# Side-chain swaps in a minibinder against an RNA polymerase sigma factor

The target is an RNA polymerase sigma factor from the PVC group, possibly a single domain of it.

Target sequence: MDPGTFERLCQDHRQALLAYAYTCSRDLHLAEDIVQEALLIALRKREHYFPDADFGAWLIAIARNVWFRERERRSIRERASRYLHDHADALFEATAYEPTAWEQERSALRRCLSKLAEGDRGLITAHFTSGDSYQTIASRLSRTLSWVKVRMFRVRAALLACVKDGLSLKHPDGAP

Starting binder sequence: MSKYPSPEELFELITLGLMAALKKNGIPYDEELYELLDEIAEKEVKKYRRLVKKRERRRRRRRRR

Folding the sequences together gives this model.
């Protein structure tokens, strides 16, 4: 199929494809993303998957597969969110009602925080103690928002590793 | 309050615990999930600050007796 004929067929079916994607997602922005991804896949696969009988049905099948992948990703994220909320509630309850249960973790955290470079500890202090948003911190440091998020992640990953090493030395099996 | 963490300590303990949970369970990690960690931890710290304030009010009432 030549490129001009392929483009015309896609244009002829675009509205039906968008309506299908909206019916699946119930979200216009997501539906537009599904259509765009489906059309890109269709272009790459036009010589392998070009059906004799029904171009519209072929596009719908591609969009349906795109939707199923997106739905699965959203399901995983939703489960992660629920797990994280439940875990945070458990940590709060343990701290609020059994303060000595976390004493080793608290002591390790204090030691590890003291080892941080002044700038890295300043990021933690600015965000958590002063309540500054990442955007406010980025503006103050003349950095992008993305730079601050990446740097904070790296500092916390270093803290986690430091805390776990401290606990492993006192408890060889390394369980928290 | 030496036996209870400060709000800053609680925030970091929750955040680090959540990061450890993601790693241990193999849950995919991206920037959206990272921002969610901060949101969740901040909610817990707000609950904690209310609890500490309530305890301070009860202590002041007892000392006046």
């Amino acid at each position: 199929m030549d490129p001009g004929t392929f483009e015309r067929l896609c244009q002829d079916h675009r509205q039906a494809l968008l309506a299908y994607a909206y019916t699946c997602s119930r979200d216009l922005h997501l539906a537009e993303d599904i259509v765009q991804e489906a059309l890109l896949i269709a272009l790459r696969k036009r010589e392998h998957y070009f059906p004799d009988a029904d171009f519209g049905a072929w596009l719908i099948a591609i969009a349906r597969n795109v939707w199923f992948r997106e739905r699965e990703r959203r399901s995983i994220r939703e489960r992660a969110s629920r797990y994280l909320h439940d875990h945070a509630d458990a940590l709060f309850e343990a701290t609020a009602y059994e303060p000595t249960a976390w004493e080793q973790e608290r002591s390790a955290l204090r030691r590890c925080l003291s080892k941080l470079a002044e700038g890295d500890r300043g990021l933690i202090t600015a965000h958590f103690t002063s309540g500054d948003s990442y955007q406010t911190i980025a503006s103050r440091l003349s950095r992008t928002l993305s730079w601050v998020k990446v740097r904070m992640f790296r500092v916390r990953a270093a803290l986690l590793a430091c805390v776990k090493d401290g606990l492993s030395l006192k408890h060889p099996d390394g369980a928290p | 309050m030496s036996k209870y963490p400060s709000p800053e300590e609680l925030f970091e303990l929750i955040t680090l615990g959540l990061m450890a949970a993601l790693k241990k369970n193999g849950i995919p990690y991206d920037e959206e999930l990272y921002e969610l960690l901060d949101e969740i931890a901040e909610k817990e710290v707000k609950k904690y600050r209310r609890l500490v304030k309530k305890r301070e009010r009860r202590r002041r009432r007892r000392r006046r007796r």

All structures and effects on binding described here are computed predictions, not laboratory measurements.

## The first helix and its neighbours

Round 1 changes the binder from S to N at position 2 and from L to Y at position 16. S2 only grazes target R106 and R110, while L16 rests on target L160. The variant is predicted to bind about as well as the starting design, which remains the running best. N2 makes a backbone hydrogen bond to R106, and Y16 reaches target W102, E105, V163 and L167 as well as L160. There seems to be room for a ring here, but the wider contact brings no net gain.

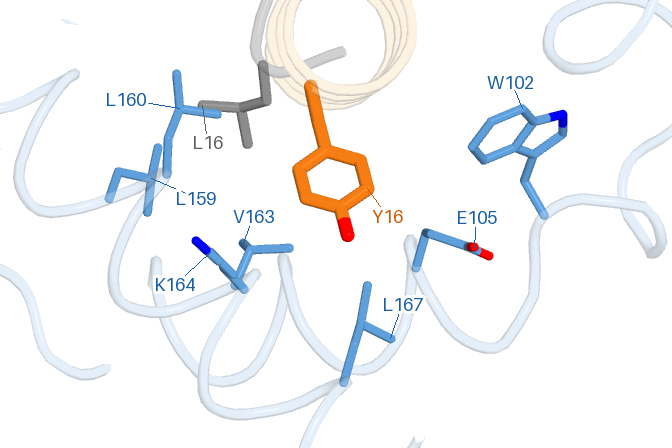
L to Y at position 16 near target W102, L160 and V163, with the old side chain in gray, the new one in orange and target residues in blue. These views use one predicted model apiece and draw its polar contacts as dashes; the text goes by what most predictions agree on, which may be fewer bonds.

Round 2 swaps E to N at position 31 and K to M at position 43, where the old residues barely reach target S146 and H85, respectively. With both installed, the binder is expected to be equivalent, and neither is kept. N31 finds no steady partner and M43 still only brushes H85, so both probably lie too far out to matter much.

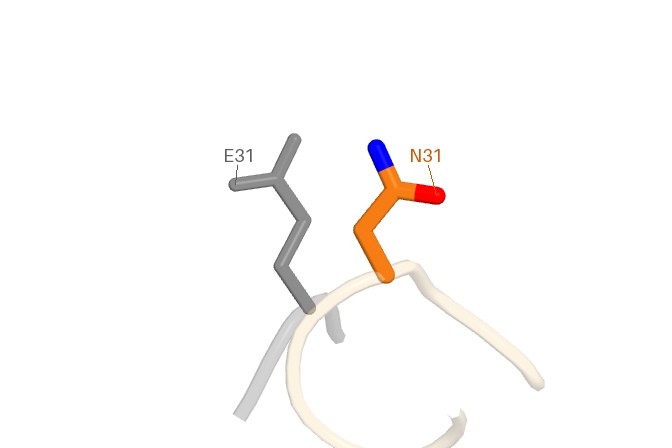
E to N at position 31, with the old binder laid onto the new pose and no target residue close enough to draw.

Round 3 swaps E to I at position 12. Binder E12 lies against target L109 and F128 and forms a salt bridge with target R156. The predicted effect is that binding gets stronger, and the variant becomes the running best. I12 gives up the salt bridge but keeps both nonpolar contacts, and binder T15 now also meets F128. A carboxylate is costly to bury, so a branched hydrocarbon probably suits this greasy patch better.

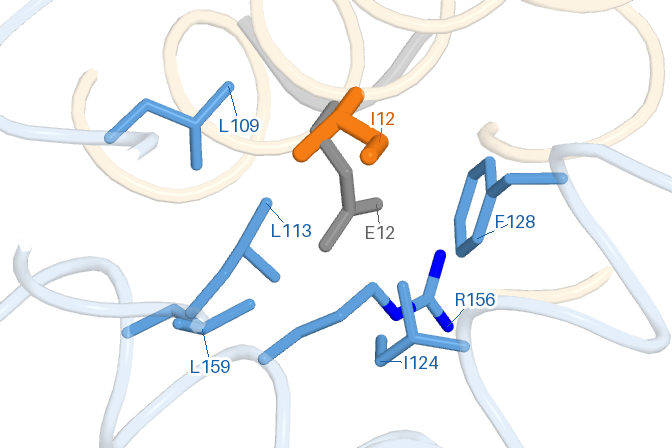
E to I at position 12 among target L109, I124, F128 and R156.

## The central helical faces and the connecting loop

Round 4 swaps A to K at position 21 and Y to L at position 34. Binder A21 touches target Y83 and H87, and Y34 touches target F153. Relative to the running best, the pair seems in the model to leave complex formation about the same, and it is set aside. K21 keeps the same partners, while L34 retains F153 and adds target R156. The aromatic ring at position 34 appears dispensable.

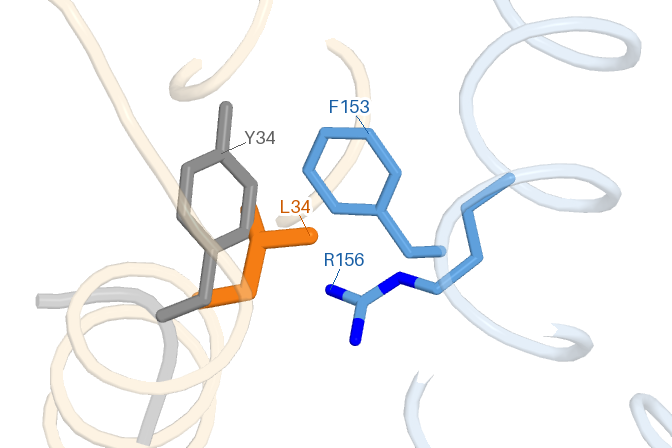
Y to L at position 34 beside target F153 and R156.

Round 5 swaps A to L at position 20 and K to G at position 47. Binder A20 sits on target L160; K47 forms a salt bridge with target D89 and leans on target F92. When these swaps are applied, the modelled interaction weakens, so both are dropped. L20 adds target K164, but G47 holds no lasting contact. Losing the charge pair and placing a flexible glycine in a helix are plausible costs, although crowding by L20 cannot be excluded.

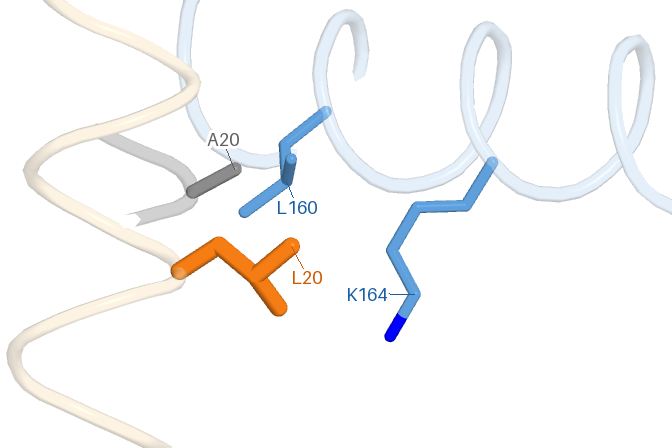
A to L at position 20 beside target L160 and K164.

Round 6 swaps Y to V at position 29, in the loop between the binder's helices, where Y29 lies against target F153. Introduced into the running best, the swap loosens predicted binding and is discarded. V29 has no stable target contact, and binder M19 also loses F153 and A157 of the target. Valine is probably too short to replace the meeting of two aromatic rings, which may steady the neighbouring contacts too.

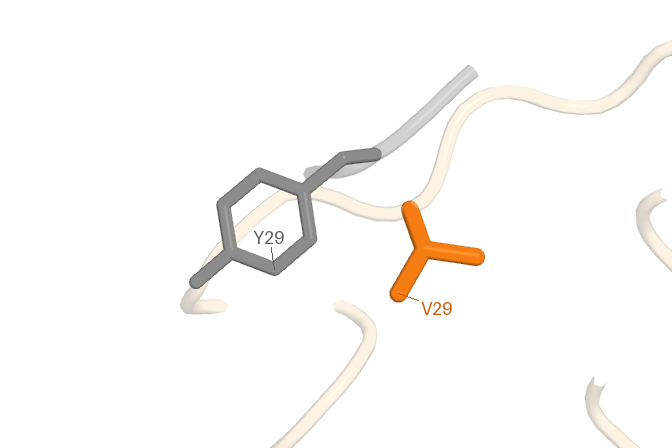
Y to V at position 29, with the old binder laid onto the new pose and no target residue within drawing range.

## The surface around target F128 and R156

Round 7 swaps E to M at position 8, where binder E8 rests on target T129. Against the running best, this variant is predicted to bind more weakly and is not retained. M8 touches target F128 as well as T129, but binder K3 and Y4 lose their backbone hydrogen bonds to target R106. The long nonpolar side chain may unsettle the binder's N-terminus, though the contacts do not establish a cause.

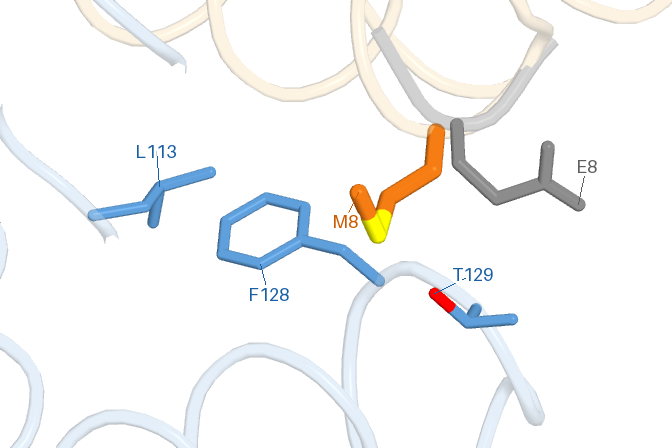
E to M at position 8 near target L113, F128 and T129.

Round 8 swaps L to I at position 10 and I to T at position 12. Binder L10 touches target F92 and T95, and I12 touches target L109 and F128. With both installed, the binder is expected to be far inferior, and the running best stands. I10 keeps only T95, and T12 only L109. A smaller, polar residue at position 12 plausibly undoes the gain of round 3, but the isoleucine at position 10 may share the blame.

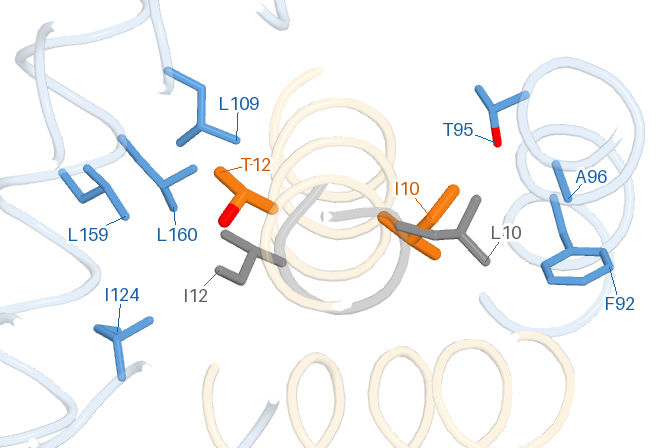
I to T at position 12 and L to I at position 10, with target F92, T95, L109 and I124 among the residues drawn.

Round 9 swaps D to Y at position 38. Binder D38 hydrogen-bonds to target Y134 and forms a salt bridge with target R156. The likely effect, as computed, is weaker binding, so D38 stays. Y38 lies against R156 and target L160 without either polar bond, and binder I12 loses F128. A bulky neutral ring probably cannot stand in for a compact carboxylate beside this arginine.

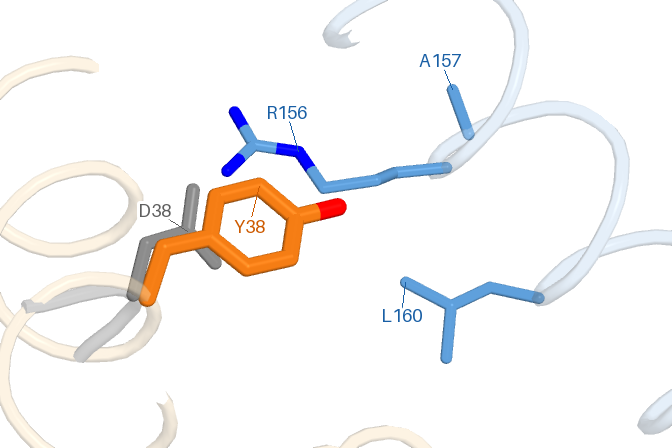
D to Y at position 38 near target R156, A157 and L160, with the old binder laid onto the new pose.

## The two flanks, at target P99 and Y134

Round 10 swaps L to A at position 10 and R to W at position 55. Binder L10 touches target F92 and T95, while R55 hydrogen-bonds to the backbone of target A96. Relative to the running best, the pair is predicted to favor complex formation, and both swaps join I12 in the new running best. A10 only skims target W102. W55 settles on target P99, which binder K3 and Y4 vacate, and binder I14 gains W102. Tryptophan often stacks well on proline, and alanine may leave room for the repacking, but neither swap is tested alone.

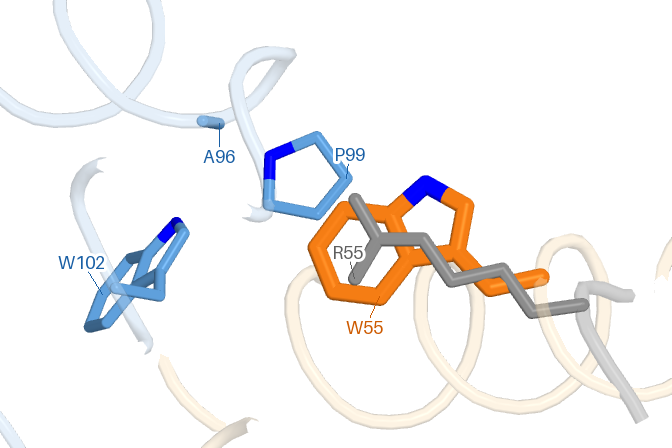
R to W at position 55 near target A96, P99 and W102, with the old binder laid onto the new pose.

Round 11 applies D to Y at position 38 to this updated binder, in which D38 hydrogen-bonds to target H127 and still pairs with R156. The predicted interaction weakens sharply, and the swap is rejected. Y38 meets target F153, R156 and L160, the pose shifts, and binder I12 again loses F128. The repeated pattern suggests that the ring both forfeits a polar anchor and displaces the first helix.

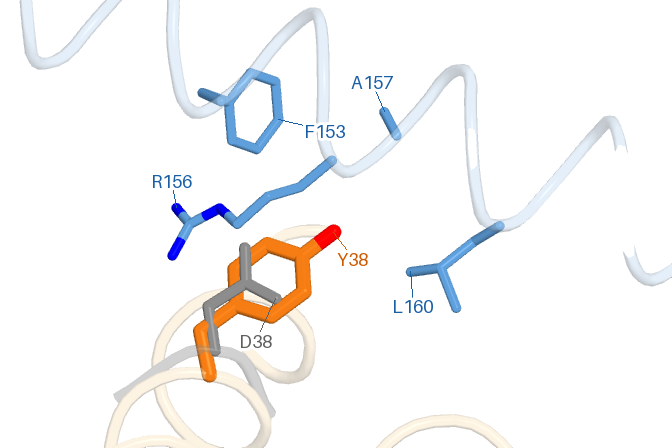
D to Y at position 38 near target F153, R156 and L160, with the old binder laid onto the new pose.

Round 12 swaps Y to Q at position 34, where binder Y34 now lies against target Y134 and K149. Built into the running best, the swap roughly preserves predicted binding and is not carried forward. Q34 touches target Y134, M152, F153 and R156, hydrogen-bonding to R156 and to the backbone of K149 and F153. These bonds may merely repay the cost of taking an amide out of water.

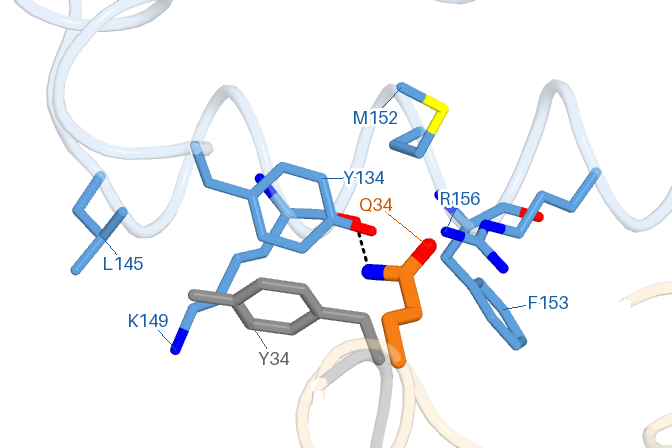
Y to Q at position 34 among target Y134, K149, M152, F153 and R156.

Round 13 combines A to H at position 21 with Y to Q at position 34. Binder A21 now touches target L91, and Y34 touches Y134 and K149. The variant and the running best are predicted to bind about equally, so neither swap is adopted. Q34 repeats its network, while H21 keeps L91 and adds contact and a hydrogen bond with target Y83. Since Q34 alone is neutral, H21 appears to add little.

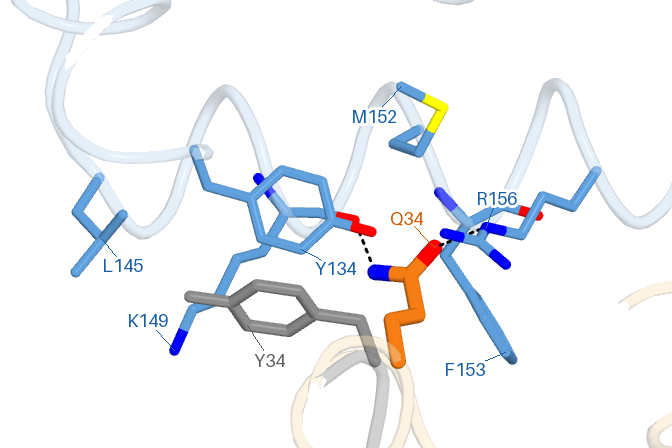
Y to Q at position 34 with target Y134, L145, K149, F153 and R156.

## The N-terminus and the surface near target Y83

Round 14 swaps S to I at position 2, where binder S2 hardly touches target R106. With it installed, the binder is expected to be comparable, and the running best is unchanged. I2 reaches target P99, while binder K47, Y48 and L51 lose target F92. Gains and losses may cancel, or this terminal position may simply matter little, as round 1 also suggests.

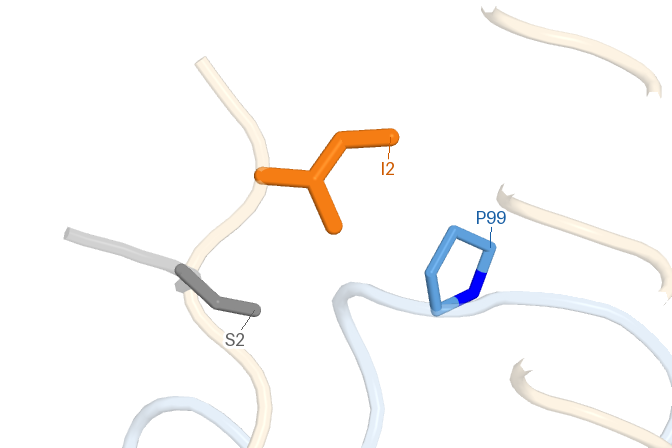
S to I at position 2 beside target P99, with the old binder laid onto the new pose.

Round 15 swaps I to H at position 40, where binder I40 rests on target L84. Predicted binding gets neither stronger nor weaker to any clear degree, and I40 is retained. H40 touches the same leucine, which suggests that the site is open enough to accept a polar ring.

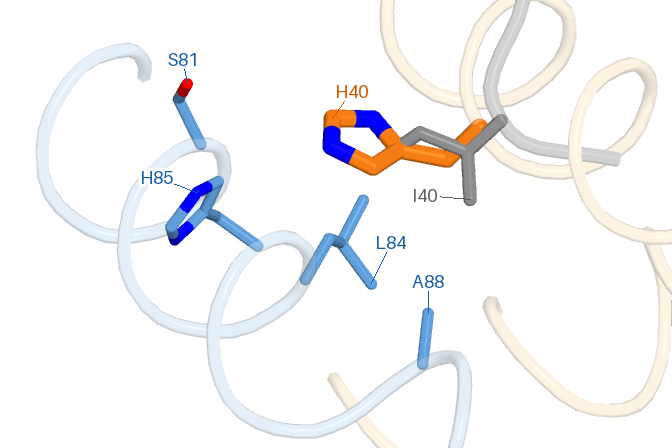
I to H at position 40 near target S81, L84, H85 and A88.

Round 16 swaps E to P at position 8 and N to E at position 25. Binder E8 touches target T129, and N25 both touches and hydrogen-bonds to target Y83. In the model, the pair leaves complex formation essentially unaffected and is not taken up. P8 keeps T129, and E25 stays on Y83 without the hydrogen bond. Proline is often tolerated in a helix's first turn, and its acceptance suggests that lost charge alone does not explain round 7.

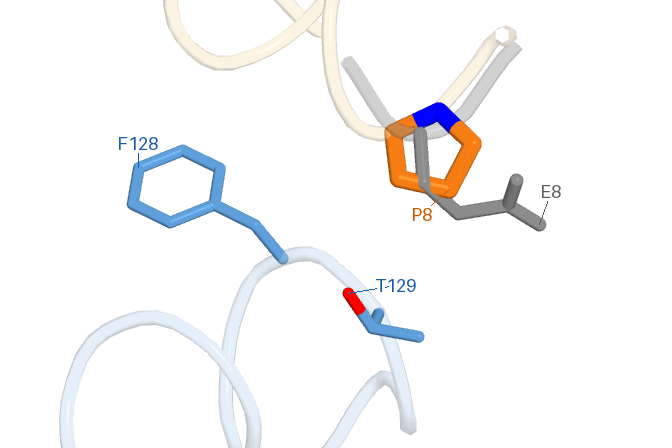
E to P at position 8 beside target F128 and T129.

## What the target asks of a binder

The best design overall comes from round 10 and carries L to A at position 10, E to I at position 12 and R to W at position 55. It is predicted to bind far better than the starting design, with a confidently modelled interface.

Final binder sequence: MSKYPSPEEAFILITLGLMAALKKNGIPYDEELYELLDEIAEKEVKKYRRLVKKWERRRRRRRRR

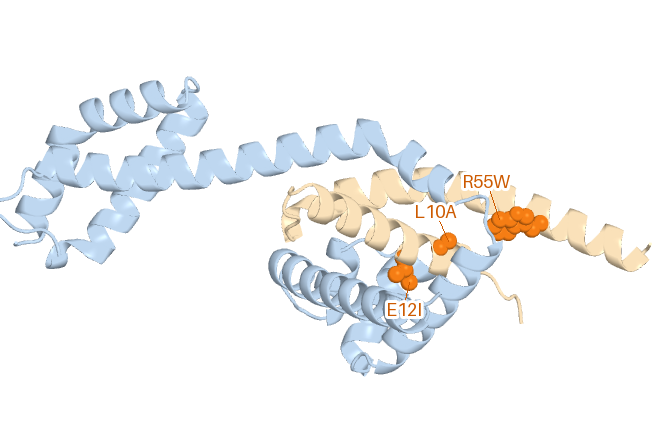
The whole final complex, with the target in pale blue, the binder in pale orange and the side chains that differ from the start as orange spheres.

The predictions favor a largely nonpolar interface supported by a well-placed charge. Binder position 12 prefers a hydrophobic side chain such as isoleucine against target L109 and F128. Position 29 favors a large ring that reaches target F153, and position 38 a small acidic residue paired with target R156. Alanine at position 10 and tryptophan at position 55, on target P99, are favored as a pair. Lysine at position 47, beside target D89, is worth retaining, although its role is not isolated.

Binder positions 2, 16, 21, 25, 31, 34, 40 and 43 tolerate the swaps tried, often in pairs, without predicted gain, even where new contacts appear. The predictions argue against tyrosine at position 38, valine at 29 and methionine at 8, and against combining I10 with T12 or L20 with G47.